Client: Which surface of the target does the binder cover?

Consultant: The target is a SnoaL-like domain-containing protein from Streptomyces. The 66-residue minibinder covers an exposed strand edge, a neighbouring helix and the loop after that helix. Every structure and outcome here is a prediction, with no binding measurements behind it.

Client: These are the sequences, and all replacements are in the binder.

Target: MSTQSPAGSDRATREVIDAYLARLAERDLDGAVRLFSESAEWVAPGSPEVPWSGNRTGRAGVQEFFTTLHAYLQPEEFTVTHIVVDGEQGVILGHLRDTVKATGAPLTTPFAAHLTVVGGQVTRYHLFEDTYALHRAATGA

Starting binder: PPSSYFVITIEYPADDEEIKRRFLEAAERIRQRGDEVQVEIVPNGDGTNTLIITIPNEDARRRRRQ

In silico complex, binder last:
Amino acid sequence: MSTQSPAGSDRATREVIDAYLARLAERDLDGAVRLFSESAEWVAPGSPEVPWSGNRTGRAGVQEFFTTLHAYLQPEEFTVTHIVVDGEQGVILGHLRDTVKATGAPLTTPFAAHLTVVGGQVTRYHLFEDTYALHRAATGA
Amino acid sequence: PPSSYFVITIEYPADDEEIKRRFLEAAERIRQRGDEVQVEIVPNGDGTNTLIITIPNEDARRRRRQ
Repeated sequence: MSTQSPAGSDRATREVIDAYLARLAERDLDGAVRLFSESAEWVAPGSPEVPWSGNRTGRAGVQEFFTTLHAYLQPEEFTVTHIVVDGEQGVILGHLRDTVKATGAPLTTPFAAHLTVVGGQVTRYHLFEDTYALHRAATGA
Repeated sequence: PPSSYFVITIEYPADDEEIKRRFLEAAERIRQRGDEVQVEIVPNGDGTNTLIITIPNEDARRRRRQ
């Protein structure tokens, strides 16, 4: 008995993920934020010393994540190596390098972003990173 | 030290015309805003391509214009 994996559901999820990445690539943060639902969950674990980490809700929460991140970090490189989609779930795999503005130190980490896409909108975004690297960047080294 | 450029890279299956088109359109929107943008597509030799977008670092560009 085959499982249902309609191409339409995968395609819809992939289209939202592709749009999100394109908005980030062009530095259109307002456009990226609009892809999220009003009640979206943003989950970005990190130690209490990491100001851009933590859980946030809605488009305002997503926007706050990015504005806080950019207050502390200067993005240098952002690489996507894989996108995997299964129905309403998608995972972006990659790695990044930023510079800590206060110290000039690098932050390098792999990442996985797990997105849930419902009705053409991101309803949950769970960011997985090297939280030890985040903590060191946030506290100085 | 921080570079003067931000580099965005996506690795994708060479026959994925949709992701390629979307990222080229994103680069075009950057250029239409009056910003510098460089785009490169590199075949990886394994059936995938790497698309690279390079744009000026926004903070560094602002500092240099003062």

How does the first round, Thr9Leu, Arg29Val and Glu58Tyr, compare with the starting design, our incumbent?

Consultant: It ranks far worse. Thr9 pairs its backbone with target Phe78 and Val80, whereas leucine keeps only the Val80 link. The salt bridges from Arg29 to target Glu26 and from Glu58 to target Arg27 give way to packing. The blame cannot be pinned on one replacement.

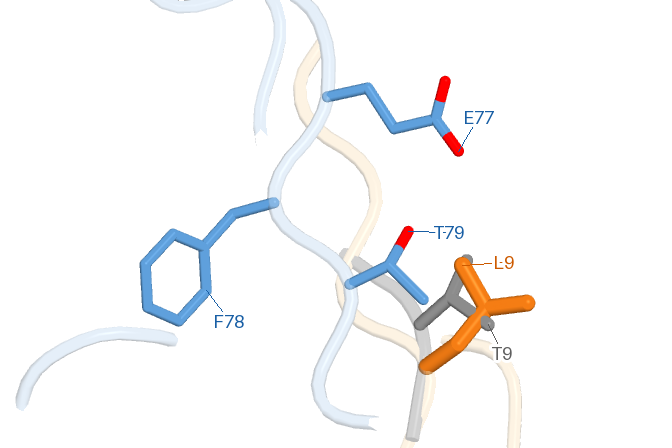
Thr9Leu near target Glu77, Phe78 and Thr79, with the old side chain gray, the new one orange and target residues blue. Here and below, any dashes link polar atoms that lie close in one sampled model; the text counts only contacts that most of the models share.

Client: What about Ile19Val?

Consultant: Predicted affinity decreases sharply. Ile19, in the binder's first helix, rests against target Asp18, while valine only grazes target Arg14. Binder Asp16 also loses its salt bridge to Arg14, so isoleucine's extra reach may help seat this region.

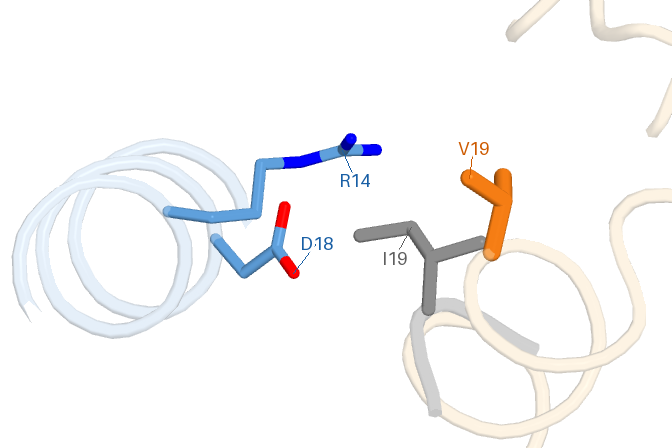
Ile19Val beside target Arg14 and Asp18.

Client: And Ile10Ala?

Consultant: It underperforms badly in silico. Ile10, on the binder's first strand, lies against target Val80, which alanine hardly reaches. A lone methyl group probably leaves too little hydrophobic bulk here.

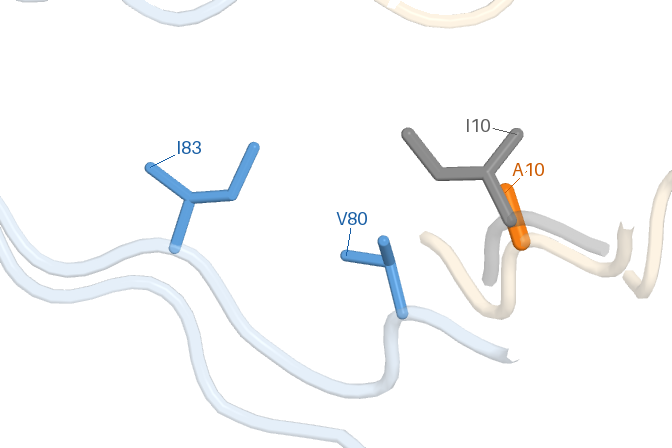
Ile10Ala with target Val80 and Ile83.

Client: How do Glu11Lys, Ala26Asn and Ile55Met fare together?

Consultant: They are expected to reduce affinity greatly. Lys11 retains the backbone pairing with target Val80, Met55 still meets target Arg27, and Asn26 adds a hydrogen bond to the backbone of target Ala22. Binder Arg29 stops packing against target Glu26, but the contacts hardly explain so large a drop.

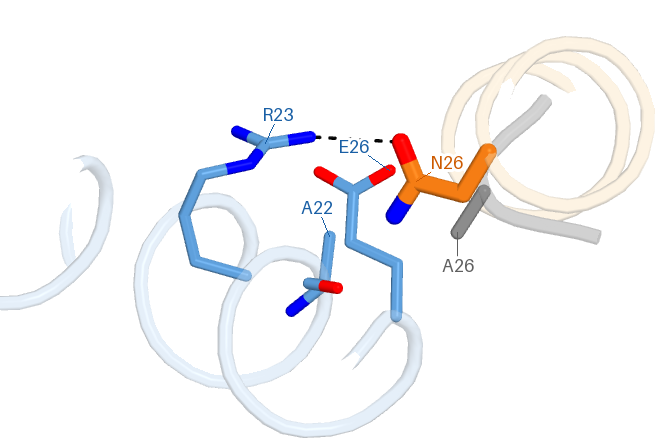
Ala26Asn near target Ala22, Arg23 and Glu26.

Client: What follows from Glu11Asp, Asp16Ser and Arg33Ala?

Consultant: The variant ranks far below the incumbent. Asp11 preserves the strand contacts, but Ser16 gives up the salt bridge to target Arg14, and Ala33 loses both the salt bridge and the hydrogen bond to target Glu26. Removing these charged anchors is a plausible cause, though neither is tested alone.

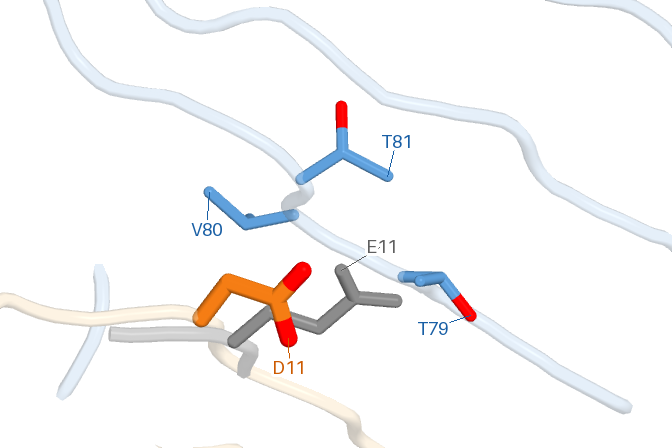
Glu11Asp beside target Thr79, Val80 and Thr81.

Client: What do Pro2Leu and Asn57Ser do?

Consultant: Predicted affinity increases, and this becomes the incumbent. Near the binder's N-terminus, Pro2 touches target Thr99, and the longer leucine also reaches target Gln74. Loop position 57 stays marginal to the interface. Binder Ser3 and Asp59 gain backbone hydrogen bonds with Gln74, while Ser3 loses one with target Glu76. A closer fit around Gln74 may explain the pair's benefit.

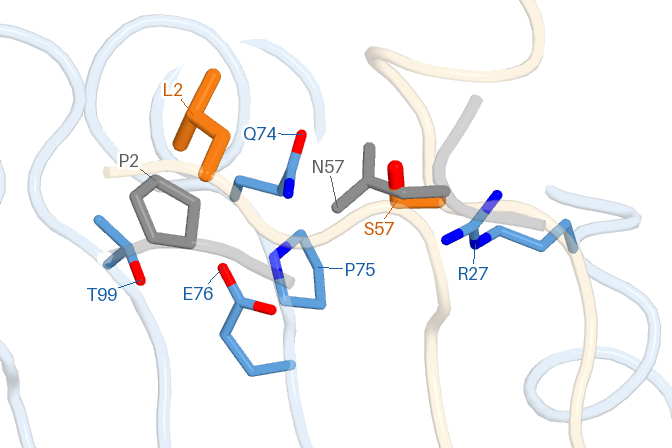
Pro2Leu and Asn57Ser with target Arg27, Gln74, Pro75, Glu76 and Thr99.

Client: From there, what about Leu2Ser, Phe6His and Phe23Asn?

Consultant: The design ranks much worse, and no reliable binding arrangement emerges. In the incumbent, Leu2 covers target Gln74 and Thr99, Phe6 nestles against target Arg27 and Pro75 through Phe78, and Phe23 meets target Leu21 and Ala25. Making all three more polar probably removes too much hydrophobic contact.

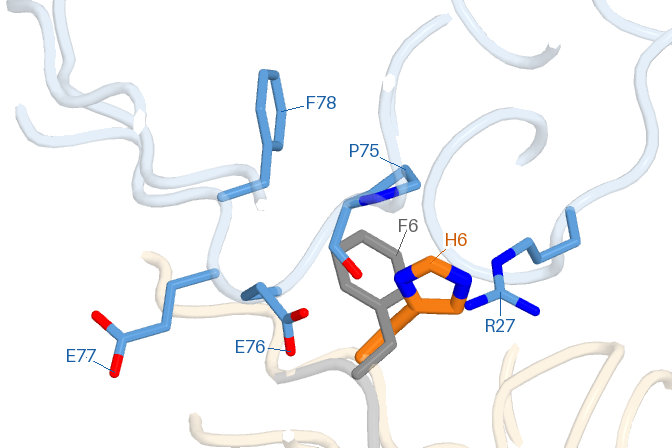
Phe6His, overlaid on the earlier design's pose, with target Arg27, Pro75, Glu76, Glu77 and Phe78.

Client: How does Ile30Glu do?

Consultant: It is expected to reduce affinity substantially. This helix position still packs against target Glu26 and gains a salt bridge to target Arg27, while binder Asp59 loses its bond to target Gln74. Placing a carboxylate against Glu26 may cost more than the bridge returns.

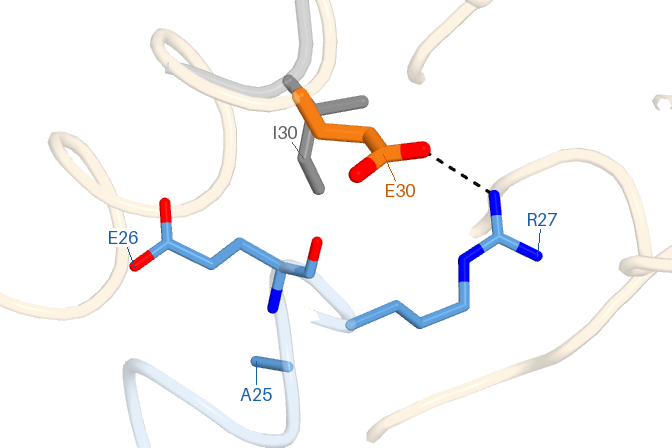
Ile30Glu near target Ala25, Glu26 and Arg27.

Client: And Arg61Asp?

Consultant: It underperforms in silico. Arg61, in the binder's second helix, sits near the like-charged target Arg27, and aspartate turns that into a salt bridge. However, binder Asp59 again loses its bond to target Gln74, which might offset the better charge match.

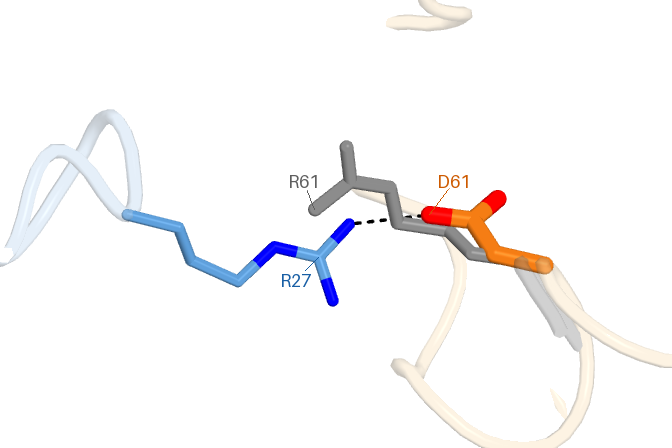
Arg61Asp with target Arg27.

Client: What happens with Ile10Val and Ile55Leu?

Consultant: The ranking is essentially unchanged, so the incumbent stays. Leu55, on the binder's third strand, lies against target Arg27 as isoleucine does. Val10 only brushes target Val80, much like alanine earlier, so that contact alone cannot explain alanine's penalty. Valine's branching may better support the binder's own strand.

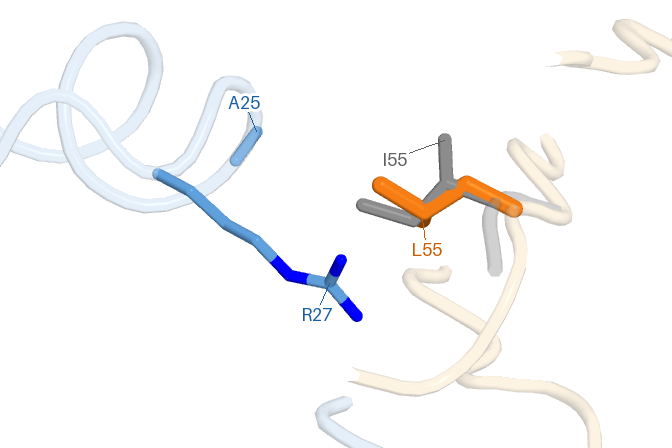
Ile55Leu beside target Ala25 and Arg27.

Client: What about Phe6Gln with Arg33Phe?

Consultant: Predicted affinity decreases steeply. Gln6 hydrogen-bonds to target Arg27 and still touches Pro75, but abandons the ring's packing along Glu76 to Phe78. Phe33 cannot reproduce arginine's polar bonds to target Glu26 and makes no lasting contact. Either loss could matter.

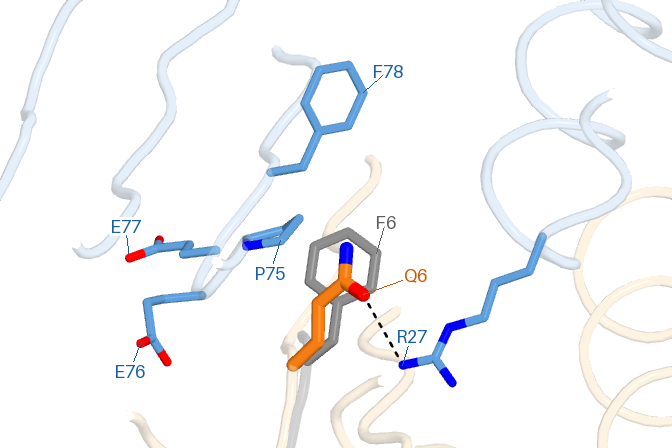
Phe6Gln with target Arg27, Pro75, Glu76, Glu77 and Phe78.

Client: And Ser3Glu?

Consultant: That ranks far worse. Ser3 hydrogen-bonds with target Gln74 and Glu76, whereas glutamate scarcely contacts Glu76. Binder Leu2 and Pro56 lose their contacts too. Repulsion between the glutamates probably pushes the binder's N-terminal loop away.

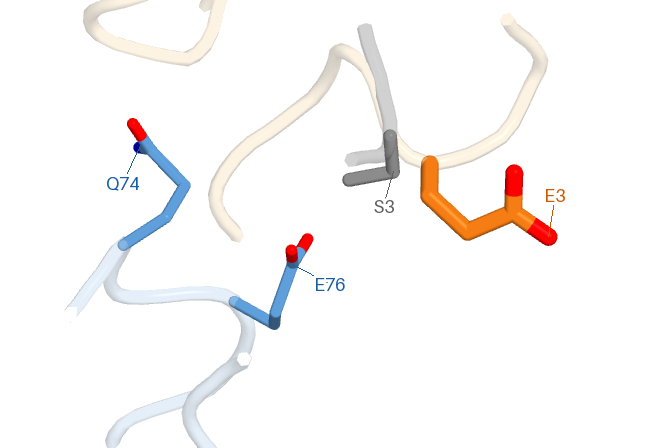
Ser3Glu near target Gln74 and Glu76.

Client: How do Ile8Val, Arg29Val and Asp59Glu compare?

Consultant: They outperform the incumbent in silico and are all carried forward. Val8 keeps the packing on target Ala25, and Glu59 the backbone bond with target Gln74. Val29 still leans on target Glu26, shedding both the salt bridge and an awkward approach to target Arg23. Relieved repulsion could contribute, but Arg29Val also belongs to the much poorer first-round variant, so its own effect is unresolved.

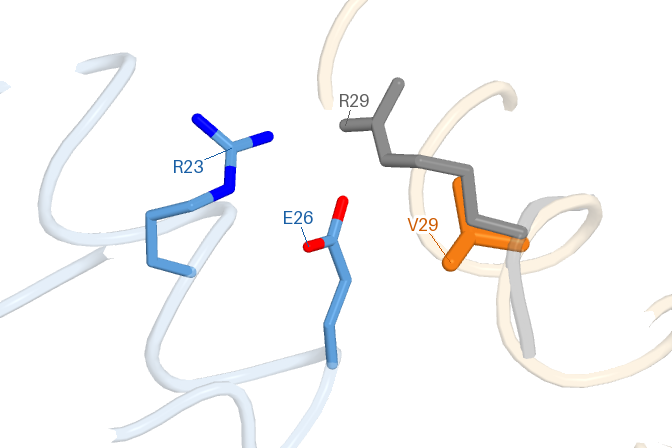
Arg29Val beside target Arg23 and Glu26.

Client: What comes of Val8Leu, Asp16Glu and Pro56Glu?

Consultant: Predicted affinity decreases greatly, and the binder shifts on the target. Leu8 meets target Leu21 and Val80 instead of Ala25, Glu16 pairs with target Arg11 instead of Arg14, and Glu56 loses proline's backbone bond with target Arg27. Binder Phe6 also sheds some packing. The altered shapes seem incompatible with the earlier seating.

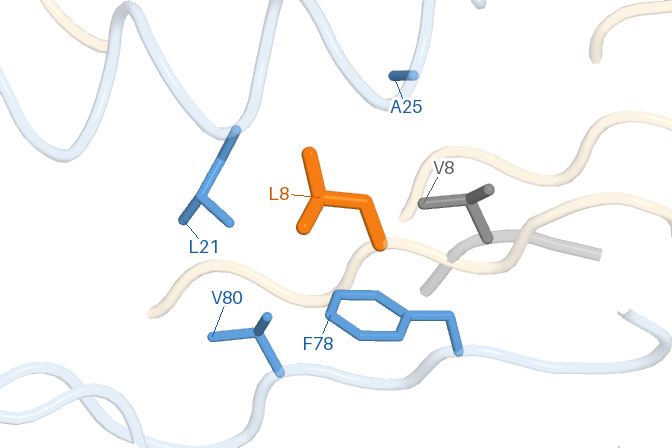
Val8Leu with target Leu21, Ala25, Phe78 and Val80.

Client: And Phe23Ser with Glu58Thr?

Consultant: The pair underperforms severely in silico, leaving the binder's placement uncertain. Glu58 is by now only in glancing contact, whereas Phe23 covers target Leu21 and Ala25. Both variants with a polar residue at 23 lack a dependable pose, which suggests the ring matters, although both carry other replacements.

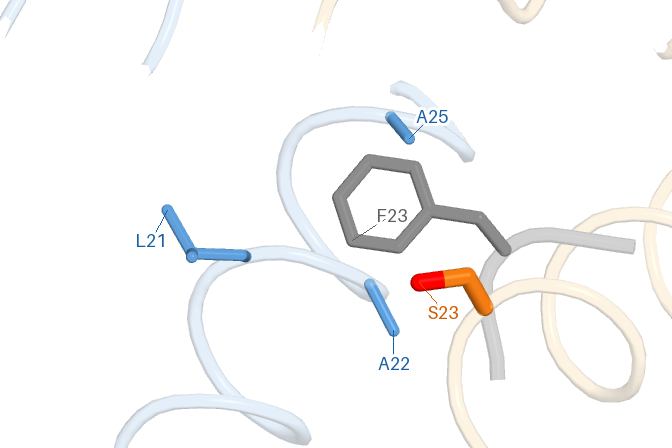
Phe23Ser near target Leu21, Ala22 and Ala25.

Client: What about Phe6Tyr, Thr9Leu and Glu18Tyr?

Consultant: These are expected to reduce affinity. Tyr6 keeps phenylalanine's contacts, Leu9 this time preserves the strand pairing, and Tyr18 adds packing on target Glu15 and Asp18. Yet binder Arg22 loses a salt bridge to target Glu15, and Glu59 its bond to target Gln74. The added packing apparently does not compensate.

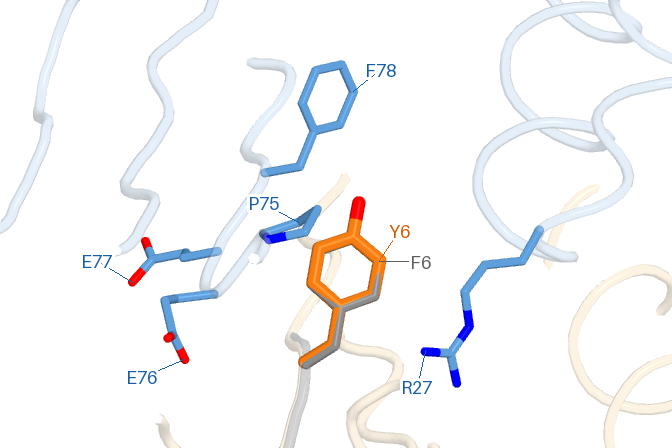
Phe6Tyr with target Arg27, Pro75, Glu76, Glu77 and Phe78.

Client: How do Val7Pro and Asp16Ser fare?

Consultant: They rank far worse, with no trustworthy model of the complex. Val7 pairs its backbone with target Glu76 and Phe78. Proline lacks the amide hydrogen for such pairing and distorts strands, making it the likelier cause, though serine also removes the charge that pairs with target Arg14.

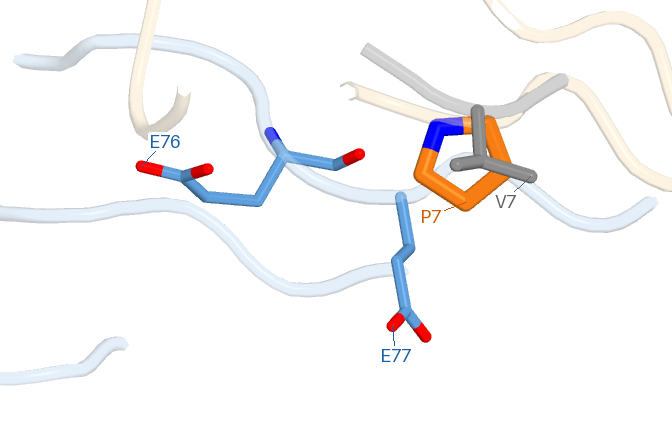
Val7Pro, overlaid on the earlier design's pose, with target Glu76 and Glu77.

Client: And Ile30Asn?

Consultant: This is expected to enhance affinity, and it becomes the incumbent. Asparagine keeps the packing on target Glu26 and adds a hydrogen bond to the backbone of target Ala25, though binder Arg22 loses its bridge to target Glu15. Unlike glutamate, a neutral amide can donate that bond without bringing negative charge to Glu26, which may explain their opposite outcomes.

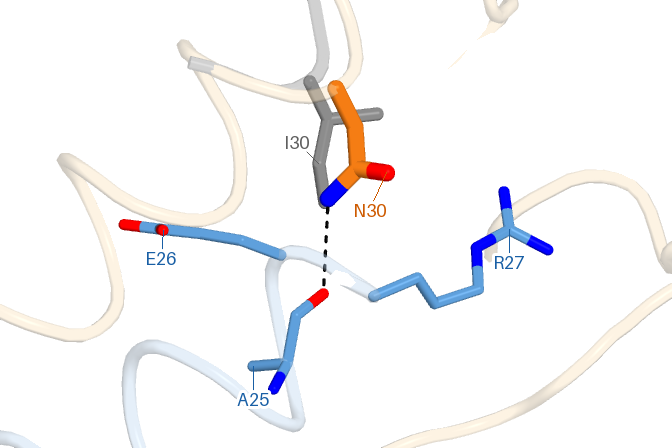
Ile30Asn beside target Ala25, Glu26 and Arg27.

Client: Which design is best overall?

Consultant: The one carrying Pro2Leu, Ile8Val, Arg29Val, Ile30Asn, Asn57Ser and Asp59Glu. It ranks far better than the start, and its interface is predicted with confidence.

Final binder: PLSSYFVVTIEYPADDEEIKRRFLEAAEVNRQRGDEVQVEIVPNGDGTNTLIITIPSEEARRRRRQ

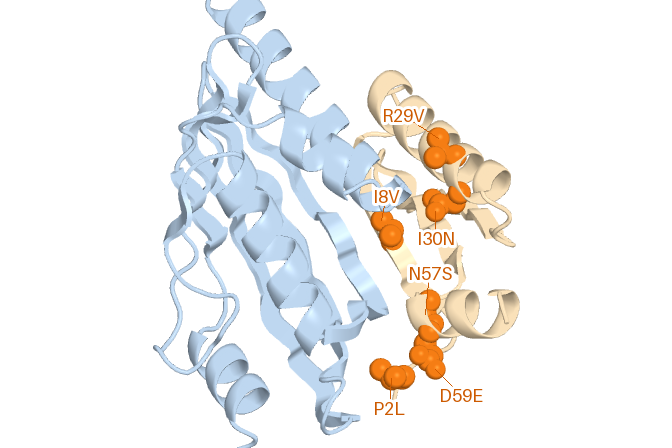
The whole final complex, with the target pale blue, the binder pale orange and side chains that differ from the start as orange spheres.

Client: So what does this target want from a binder?

Consultant: The predictions favor an unbroken strand whose positions 7, 9 and 11 pair with the backbone of target Glu76, Phe78 and Val80, with a branched hydrophobic residue at 10. They favor phenylalanine at binder 6, between the target's strand and Arg27, and at 23, over target Leu21 and Ala25, though both are only tested alongside other replacements. Along the target's helix, the preferred binder residues are Asp16 for Arg14, Ile19 for Asp18, Asn30 for the Ala25 backbone and Arg33 for Glu26. Binder Leu2 and Ser3 suit the patch around target Gln74, while Ile55 and Pro56 support target Arg27.

The predictions argue against proline in the pairing strand, polar substitutes for the phenylalanines, alanine at 10, valine at 19, and glutamate at 3 or 30, next to acidic target residues. Extra salt bridges to target Arg27 are no sure gain, since both single replacements that add one rank worse.